The starting design is an antibody Fv, a heavy chain (HC) paired with a light chain (LC), set against a helix of the small ribosomal subunit protein bS16 from the Parcubacteria group.

Target: MLKIRFQRVGRKNQPHFRLVLTESTSSAKKKAKEILGFYDPVKKTSNVDPDRVKYWIDRGAQPSSTAHNFLVTKKVIEAKKIPVHKKAKPKEQVSTHNPQAAQPATPSPTA

Starting design: VH: QVQLQQSGDDLVKPGASVKLSCKASGYTSTSNASDWIKQRPGQGLEWIGRIRQQYGWVYYNEIFKGKATLTVDISSSTAYIQLSSLSSEDSAVYFCARVSISEDPKDYWGQGTSVTVSS VL: DIQMTQSPASLSASVGETVTITCRTSGDDRYERAWYQQKQGKSPQLLVYNADNLADGVPSRFSGSGSVTQYTLKISSLQPEDFGNYYCQHEGPKHRTFGGGTKVEIK

Here is the predicted structure of the unmutated complex.
Amino acid sequence: MLKIRFQRVGRKNQPHFRLVLTESTSSAKKKAKEILGFYDPVKKTSNVDPDRVKYWIDRGAQPSSTAHNFLVTKKVIEAKKIPVHKKAKPKEQVSTHNPQAAQPATPSPTA
Amino acid sequence: QVQLQQSGDDLVKPGASVKLSCKASGYTSTSNASDWIKQRPGQGLEWIGRIRQQYGWVYYNEIFKGKATLTVDISSSTAYIQLSSLSSEDSAVYFCARVSISEDPKDYWGQGTSVTVSS
Amino acid sequence: DIQMTQSPASLSASVGETVTITCRTSGDDRYERAWYQQKQGKSPQLLVYNADNLADGVPSRFSGSGSVTQYTLKISSLQPEDFGNYYCQHEGPKHRTFGGGTKVEIK
């Protein structure tokens, strides 16, 4: 099965992410078959090839939840974002309501 | 075993509309796109368009915009094409096909539906 | 759009001969390129995908080559069941294009 997912790349102090097409099933190697885009979290810049992504989705490639949400943000696909079920902190200590400085503890998918 | 069963042949009058169906059986995934292809008698294959219900994509060959409308019904695993304002140029065999999955490059085609527009 | 020219439009050959069908494209955009066989009154069937990979169940006498602006289908040792029509195909992100076809007739 082909997957569309983020792959961390870059060196110390310069993390970058690539949006990649990978094989996920019978191959233990996660070698990227193709690079579809980039995300730089430091500069908060991103790029994606929308036609190439759509081509692979038509052929059965499945985006991860994070990739799906990124593609929705970039308007490559029109769909609802997938809720992320990340537990960042013990819930009893979270300041009761939604709005706290929880970005490090409850990261939202961003482009 | 995946099979695409298309609706029966049709004889229609000029100016009418017709709606053809393509039902998939034995196929467990609906993530693939469905294509429609026209073939006039003694002529080659002409792509009409593609529909993928996931994410709502529909792409048409420009010459079929306004002529063809593609839809799907997920619950019945059935794709549809509606052809409007029929003329003699629309007399053809219409095939449905599923876009091949890259890791399993099997290509599934229906048997074709013959549409004859009587003059 | 990628324009496609398939040649020849028809050919006649004897059983045992080798035939070659050529498809030329106006460019290479790294999208799918395939060959299809269609027998009279039947649906097209995939022979070759990704320019040079045989589909499952296709005899090894079929081969595809070329991956840039020209790709070919070769049928070595033609058999009676090989006559029919052959189409090259290119698929882009918003378009799927078939060549004009080649009718292969047995002498």
């Amino acid at each position: 099965m082909l997957k569309i997912r983020f792959q961390r790349v870059g060196r110390k102090n310069q993390p970058h992410f690539r949006l990649v097409l990978t094989e996920s099933t019978s191959s233990a190697k996660k070698k990227a078959k193709e690079i579809l885009g980039f995300y730089d979290p430091v500069k908060k810049t991103s790029n994606v090839d929308p036609d190439r992504v759509k081509y692979w989705i038509d052929r059965g490639a499945q985006p991860s939840s994070t990739a799906h949400n990124f593609l929705v943000t970039k308007k490559v696909i029109e769909a609802k974002k997938i809720p992320v079920h990340k537990k960042a902190k013990p819930k009893e200590q979270v300041s009761t309501h939604n709005p706290q400085a929880a970005q490090p503890a409850t990261p939202s998918p961003t482009a | 075993q995946v099979q695409l069963q298309q609706s029966g042949d049709d004889l229609v009058k000029p100016g009418a509309s017709v709606k053809l169906s393509c039902k998939a059986s034995g196929y467990t995934s609906t993530s693939n796109a469905s294509d429609w292809i026209k073939q006039r008698p003694g002529q080659g294959l002409e792509w009409i368009g593609r529909i993928r219900q996931q994410y709502g994509w529909v792409y048409y060959n420009e010459i079929f915009k306004g002529k063809a409308t593609l839809t799907v019904d997920i619950s019945s695993s059935t794709a549809y094409i509606q052809l409007s304002s029929l003329s003699s140029e629309d007399s053809a065999v219409y095939f449905c096909a599923r876009v091949s999955i890259s890791e399993d490059p099997k290509d599934y085609w229906g048997q074709g539906t013959s549409v004859t527009v009587s003059s | 759009d990628i324009q496609m020219t398939q040649s020849p439009a028809s050919l006649s050959a004897s059983v045992g001969e080798t035939v070659t069908i050529t498809c030329r494209t106006s460019g290479d955009d790294r999208y799918e390129r395939a060959w299809y066989q269609q027998k009279q009154g039947k649906s097209p069937q995939l022979l070759v995908y990704n320019a040079d990979n045989l589909a499952d169940g296709v005899p090894s006498r079929f081969s595809g080559s070329g991956s840039v602006t020209q790709y070919t289908l070769k049928i070595s040792s033609l058999q009676p069941e090989d006559f029919g029509n052959y189409y090259c195909q290119h698929e882009g992100p918003k378009h799927r294009t078939f060549g004009g076809g080649t009718k292969v007739e047995i002498k």

Numbering runs sequentially along each chain, and residues without an HC or LC label are the target's. HC CDR-H2 covers Ile57, Asp58 and the loop around Ile77, while CDR-H3 reaches Arg59 and the target's N-terminus. The LC lies along Asp51, Arg52 and Tyr55. Every structure and effect described here is computed, not measured. Each round alters the best design so far, and only changes that improve on it carry forward.

## Round 1: HC 101

HC Ile101, in CDR-H3, only grazes Arg59. What does I101K do?

The variant is expected to be a stronger binder, and the change is kept. HC Lys101 lies against Arg59 and Gly60. Since lysine and arginine share a charge, the benefit probably comes from fit.

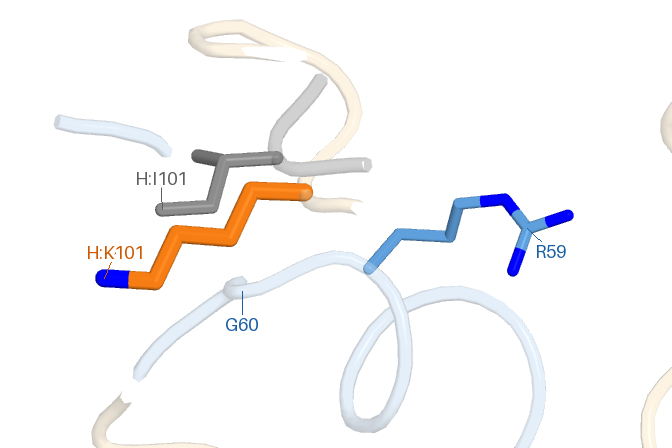
HC I101K beside Arg59 and Gly60, with the old side chain gray, the new one orange and the target's residues blue. Only one of the repeated predictions is pictured each time, with dashes for its possible hydrogen bonds; the text counts only contacts that most of the models share.

## Round 2: LC 91

LC Glu91, in CDR-L3, forms a salt bridge with Arg59. Can the shorter acid of E91D do the same job?

It comes out behind in the prediction. The bridge survives, but HC Arg52 stops packing against Asp58, and LC Arg30 against Arg52. A shorter reach may strain the surrounding fit.

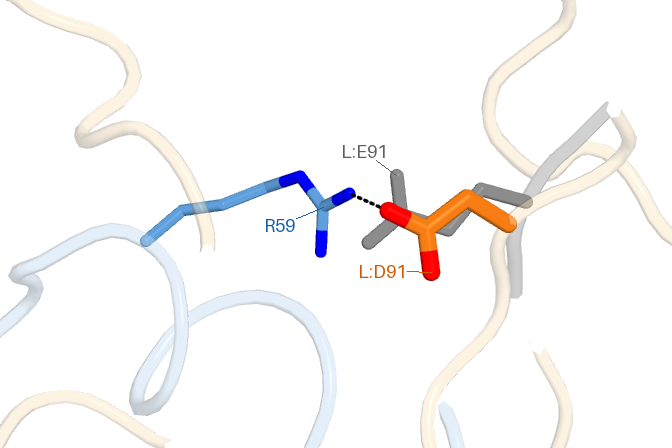
LC E91D with Arg59.

## Round 3: HC 102

HC Ser102 rests on Arg59, and their backbones share a hydrogen bond. How does S102D fare next to that positive charge?

By the model, it is far less likely to bind. HC Asp102 merely brushes Leu2, Trp56 and Arg59, the backbone bond disappears, and HC Lys101 loses its packing. A larger, charged residue seems to unseat the loop.

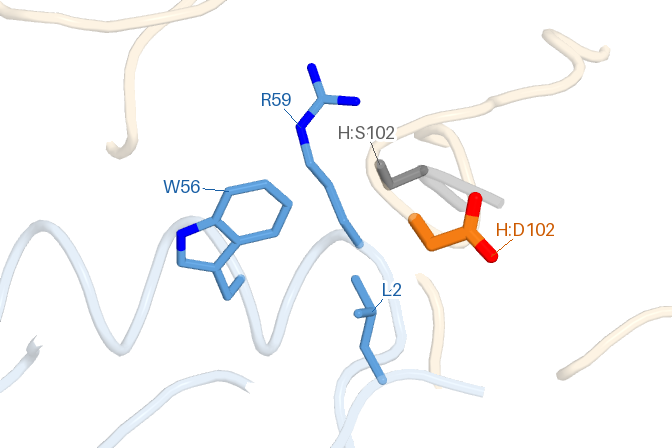
HC S102D with Leu2, Trp56 and Arg59.

## Round 4: HC 103

HC Glu103 touches Met1 and Leu2 and hydrogen-bonds to the Leu2 backbone, but sits near the like-charged Glu23. Is E103I a good trade?

A weaker binder is expected. The Fv shifts, and HC Ile103 meets Leu2 and Lys33. Losing the hydrogen bond may cost more than removing the repulsion saves.

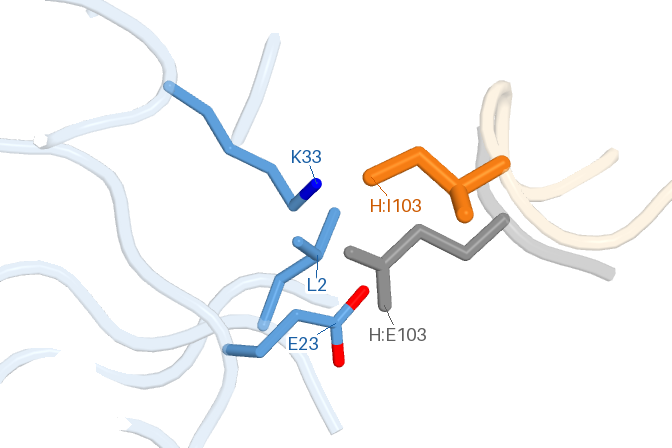
HC E103I with Leu2, Glu23 and Lys33, the old binder laid onto the new pose.

## Round 5: HC 33

HC Ala33, in CDR-H1, makes only faint contact with Asp58. What happens when A33K offers an opposite charge?

The prediction puts it behind. HC Lys33 leans on Asp58 without a salt bridge, while CDR-H3 loses contacts with Arg59 and Gly60. The site probably lacks room for a long side chain.

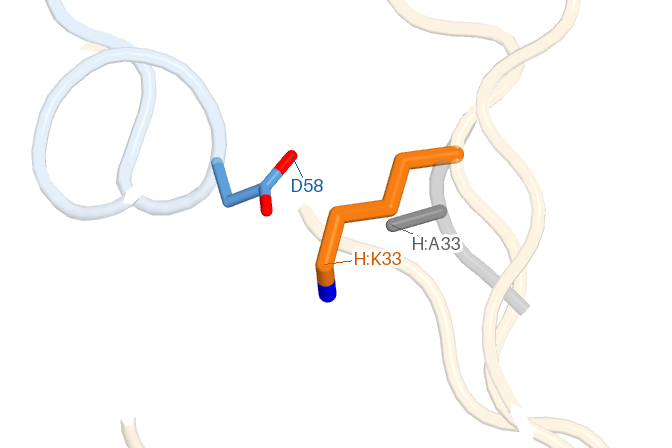
HC A33K with Asp58.

## Round 6: HC 50, 55 and 59

In CDR-H2, HC Arg50 pairs with Asp58, HC Tyr55 covers Ile57 and Ile77 and bonds to Glu78 through its backbone, and HC Tyr59 hydrogen-bonds to Lys54. Where does R50N+Y55L+Y59F lead?

This variant is expected to be a far weaker binder, and it cannot be placed reliably on the target. A charge, a ring and a hydroxyl vanish together, so their separate costs are unknown.

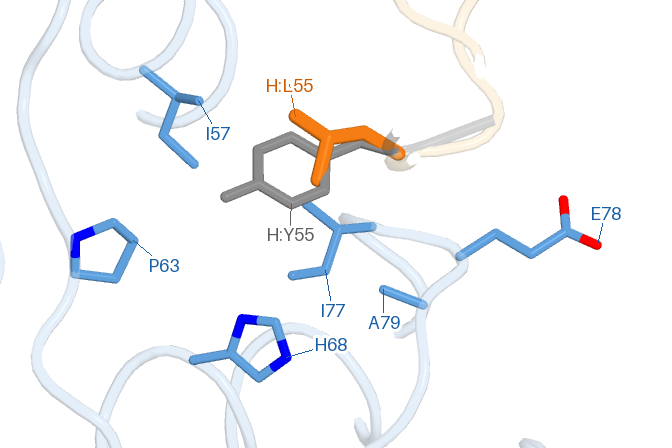
HC Y55L with Ile57, Pro63, His68, Ile77, Glu78 and Ala79.

## Round 7: LC 31

LC Tyr31, in CDR-L1, sits against Arg52 and Tyr55. Can lysine take over, in Y31K?

Binding becomes far less likely by the model, which finds no dependable pose. Presumably the flat ring suits these neighbours, whereas a positive charge is unwelcome beside Arg52.

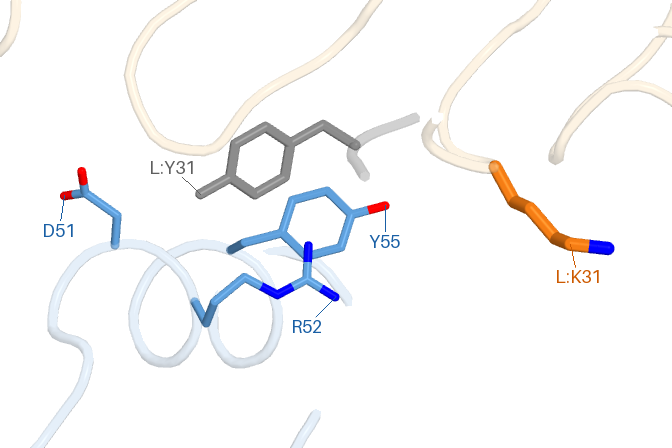
LC Y31K with Asp51, Arg52 and Tyr55, the variant laid onto the earlier design's pose.

## Round 8: HC 32, 52 and 104

HC Arg52 contacts Ile57 and Asp58, hydrogen-bonding to the first and forming a salt bridge with the second. HC Asn32 and HC Asp104 have no lasting contacts. What comes of N32V+R52N+D104E?

The trio comes out ahead in the prediction and is carried forward. In a shifted pose, HC Asn52 and HC Trp57 hydrogen-bond to Asp58, HC Val32 grazes it, and HC Glu104 stays clear of the target. A closer fit around Asp58 may outweigh the lost bridge, though no single change can be credited.

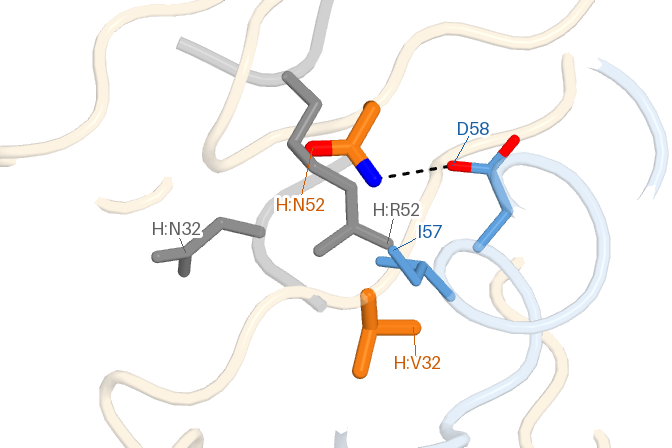
HC R52N and N32V with Ile57 and Asp58.

## Round 9: HC 102

HC Ser102 now hydrogen-bonds to the Leu2 backbone. Would a hydrophobic side chain, S102L, suit the spot?

It is expected to be a weaker binder. HC Leu102 reaches Trp56, but the hydrogen bond goes and the pose moves. Taken with the aspartate result, this suggests a need for something small and polar.

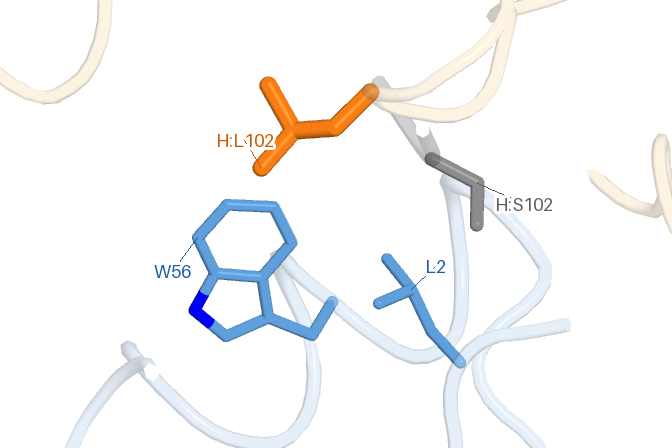
HC S102L with Leu2 and Trp56, the old binder laid onto the new pose.

## Round 10: HC 103, LC 31 and LC 91

HC Glu103 bonds to the Met1 backbone, LC Tyr31 engages Arg52 and Tyr55, and LC Glu91 holds Tyr55 and Arg59. How does HC E103R + LC Y31R + LC E91P compare?

It falls far behind in the prediction. The Fv moves, neither new LC residue keeps a stable contact, and HC Arg103 just skims Glu23. Losing both LC holds on the helix is a plausible cause, but the effects cannot be separated.

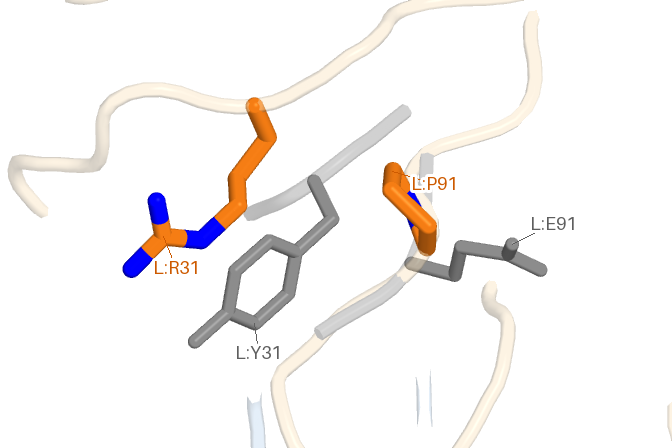
LC Y31R and E91P, the old binder laid onto the new pose, with no target residue near enough to draw.

## Round 11: LC 92

LC Gly92 is in slight contact with Tyr55. What does the bulk of G92L bring?

By the model, it is about as likely to bind, so glycine stays. The pose adjusts and new polar contacts appear elsewhere, but LC Leu92 finds no steady partner, which may explain its indifference.

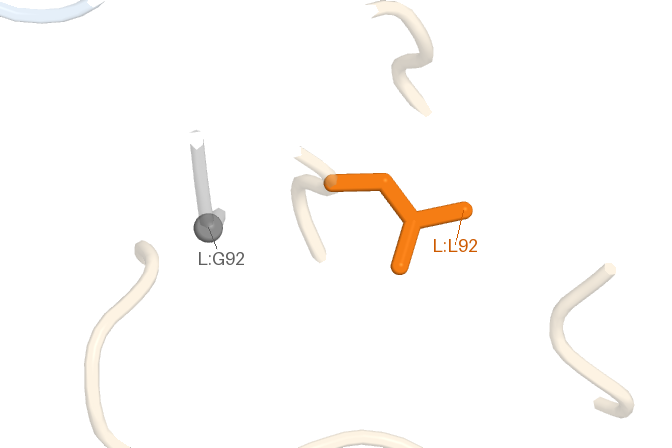
LC G92L, with no target residue near enough to draw.

## Round 12: HC 101

HC Lys101 hydrogen-bonds to Tyr55, lies on Arg59 and bonds to its backbone. What if K101F swaps charge for a ring?

The two finish roughly level in the prediction, and lysine remains. In a shifted pose, HC Phe101 keeps the backbone bond and nestles against Leu2, Trp56 and Arg59. Reach and packing appear to matter more here than charge.

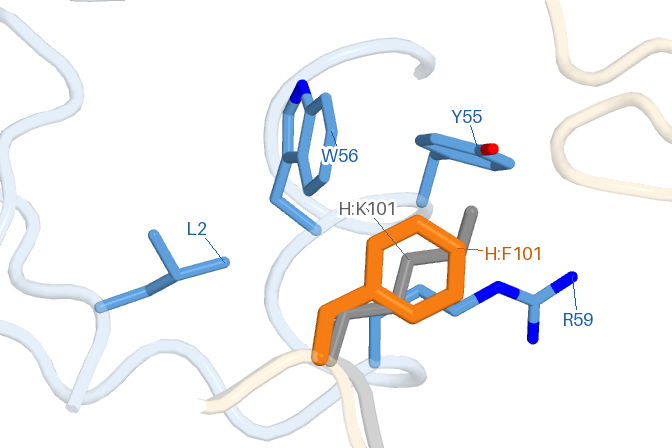
HC K101F with Leu2, Tyr55, Trp56 and Arg59.

## Round 13: HC 35, 50 and 55

HC Asp35 forms a salt bridge with Arg59, HC Arg50 forms one with Asp58, and HC Tyr55 covers Ile57 and Ile77. What follows from D35N+R50Y+Y55G?

The result is expected to be a weaker binder. As the Fv resettles, HC Asn35 loses contact, HC Tyr50 hydrogen-bonds to Asp58, and HC Gly55 bonds to the Glu78 backbone. These bonds apparently cannot repay two salt bridges and a ring.

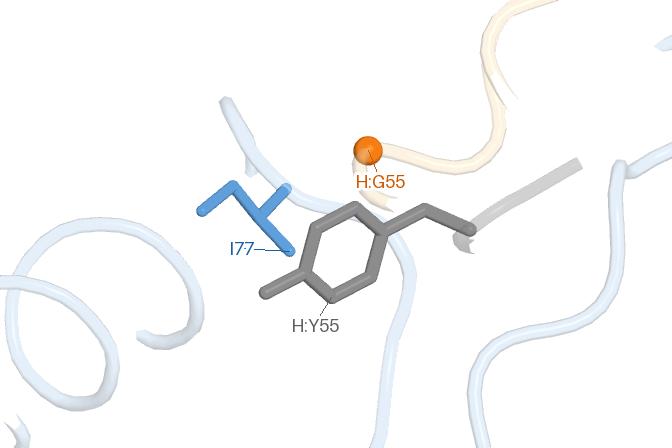
HC Y55G with Ile77, the old binder laid onto the new pose.

## Round 14: HC 33

HC Ala33 now presses against Asp58. What is the effect of removing its methyl group with A33G?

The model makes this design more likely to bind, and it becomes the best so far. HC Gly33 forms a backbone-to-backbone hydrogen bond with Asp58, while HC Tyr59 gains packing on Asp51 and Lys54, and HC Lys101 on Tyr55. Glycine probably lets the helix come closer, consistent with the crowding inferred for lysine.

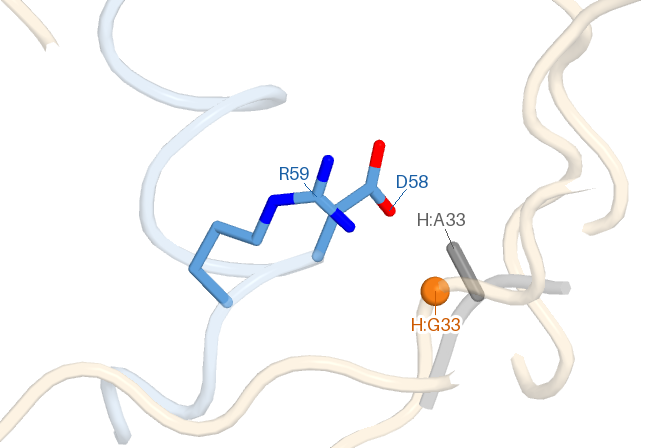
HC A33G with Asp58 and Arg59.

## Round 15: HC 100

HC Ser100 scarcely meets Arg59. How does glycine fare here, with S100G?

It trails in the prediction. The faint contact persists, but the pose shifts, breaking the bridge from HC Arg50 to Asp58 and the packing of HC Tyr59. Local contacts do not explain this; perhaps CDR-H3 becomes too flexible.

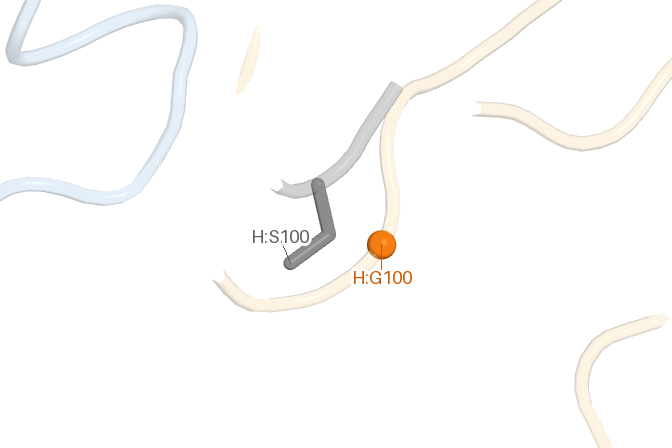
HC S100G, the old binder laid onto the new pose, with no target residue near enough to draw.

## Round 16: HC 55

HC Tyr55 rests on Ile77. What does trimming it with Y55A do?

A far weaker binder is expected. HC Ala55 loses touch with the target, and HC Tyr59 lets go of Asp51 and Lys54. New bonds from HC Ser102 to the N-terminus do not compensate. The ring probably anchors this edge of the interface, which fits both earlier variants that lacked it.

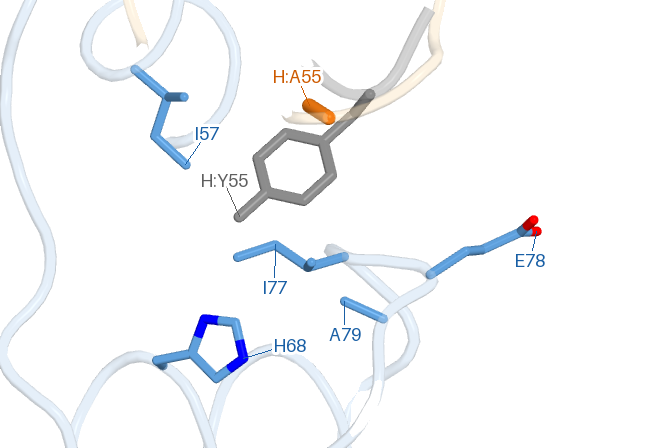
HC Y55A with Ile57, His68, Ile77, Glu78 and Ala79.

## What the predictions favor

The best design overall comes from round 14 and carries HC N32V+A33G+R52N+I101K+D104E with the original LC. It is expected to be a far stronger binder than the start, and its interface is modelled with confidence.

Final design: VH: QVQLQQSGDDLVKPGASVKLSCKASGYTSTSVGSDWIKQRPGQGLEWIGRINQQYGWVYYNEIFKGKATLTVDISSSTAYIQLSSLSSEDSAVYFCARVSKSEEPKDYWGQGTSVTVSS VL: DIQMTQSPASLSASVGETVTITCRTSGDDRYERAWYQQKQGKSPQLLVYNADNLADGVPSRFSGSGSVTQYTLKISSLQPEDFGNYYCQHEGPKHRTFGGGTKVEIK

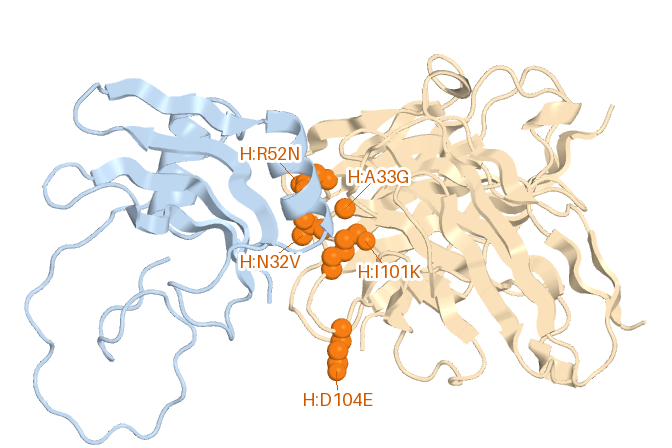
The whole final complex, with the target pale blue, the binder pale orange and side chains that differ from the start as orange spheres.

The predictions favor a close fit along the helix from Asp51 to Arg59. Asp58 is best approached by glycine at HC 33, with HC Arg50, HC Asn52 and HC Trp57 supplying a salt bridge and hydrogen bonds. Arg59 takes acids at HC 35 and LC 91, where glutamate is preferred to aspartate, plus a long or aromatic residue at HC 101. Tyrosines hold the flanks: HC 55 on Ile77, and LC 31 on Arg52 and Tyr55.

The predictions also favor keeping HC Ser100, HC Ser102 and HC Glu103. Avoid bulk at HC 33 or HC 102, stripping away either flanking ring, and adding a charge merely because its opposite lies nearby.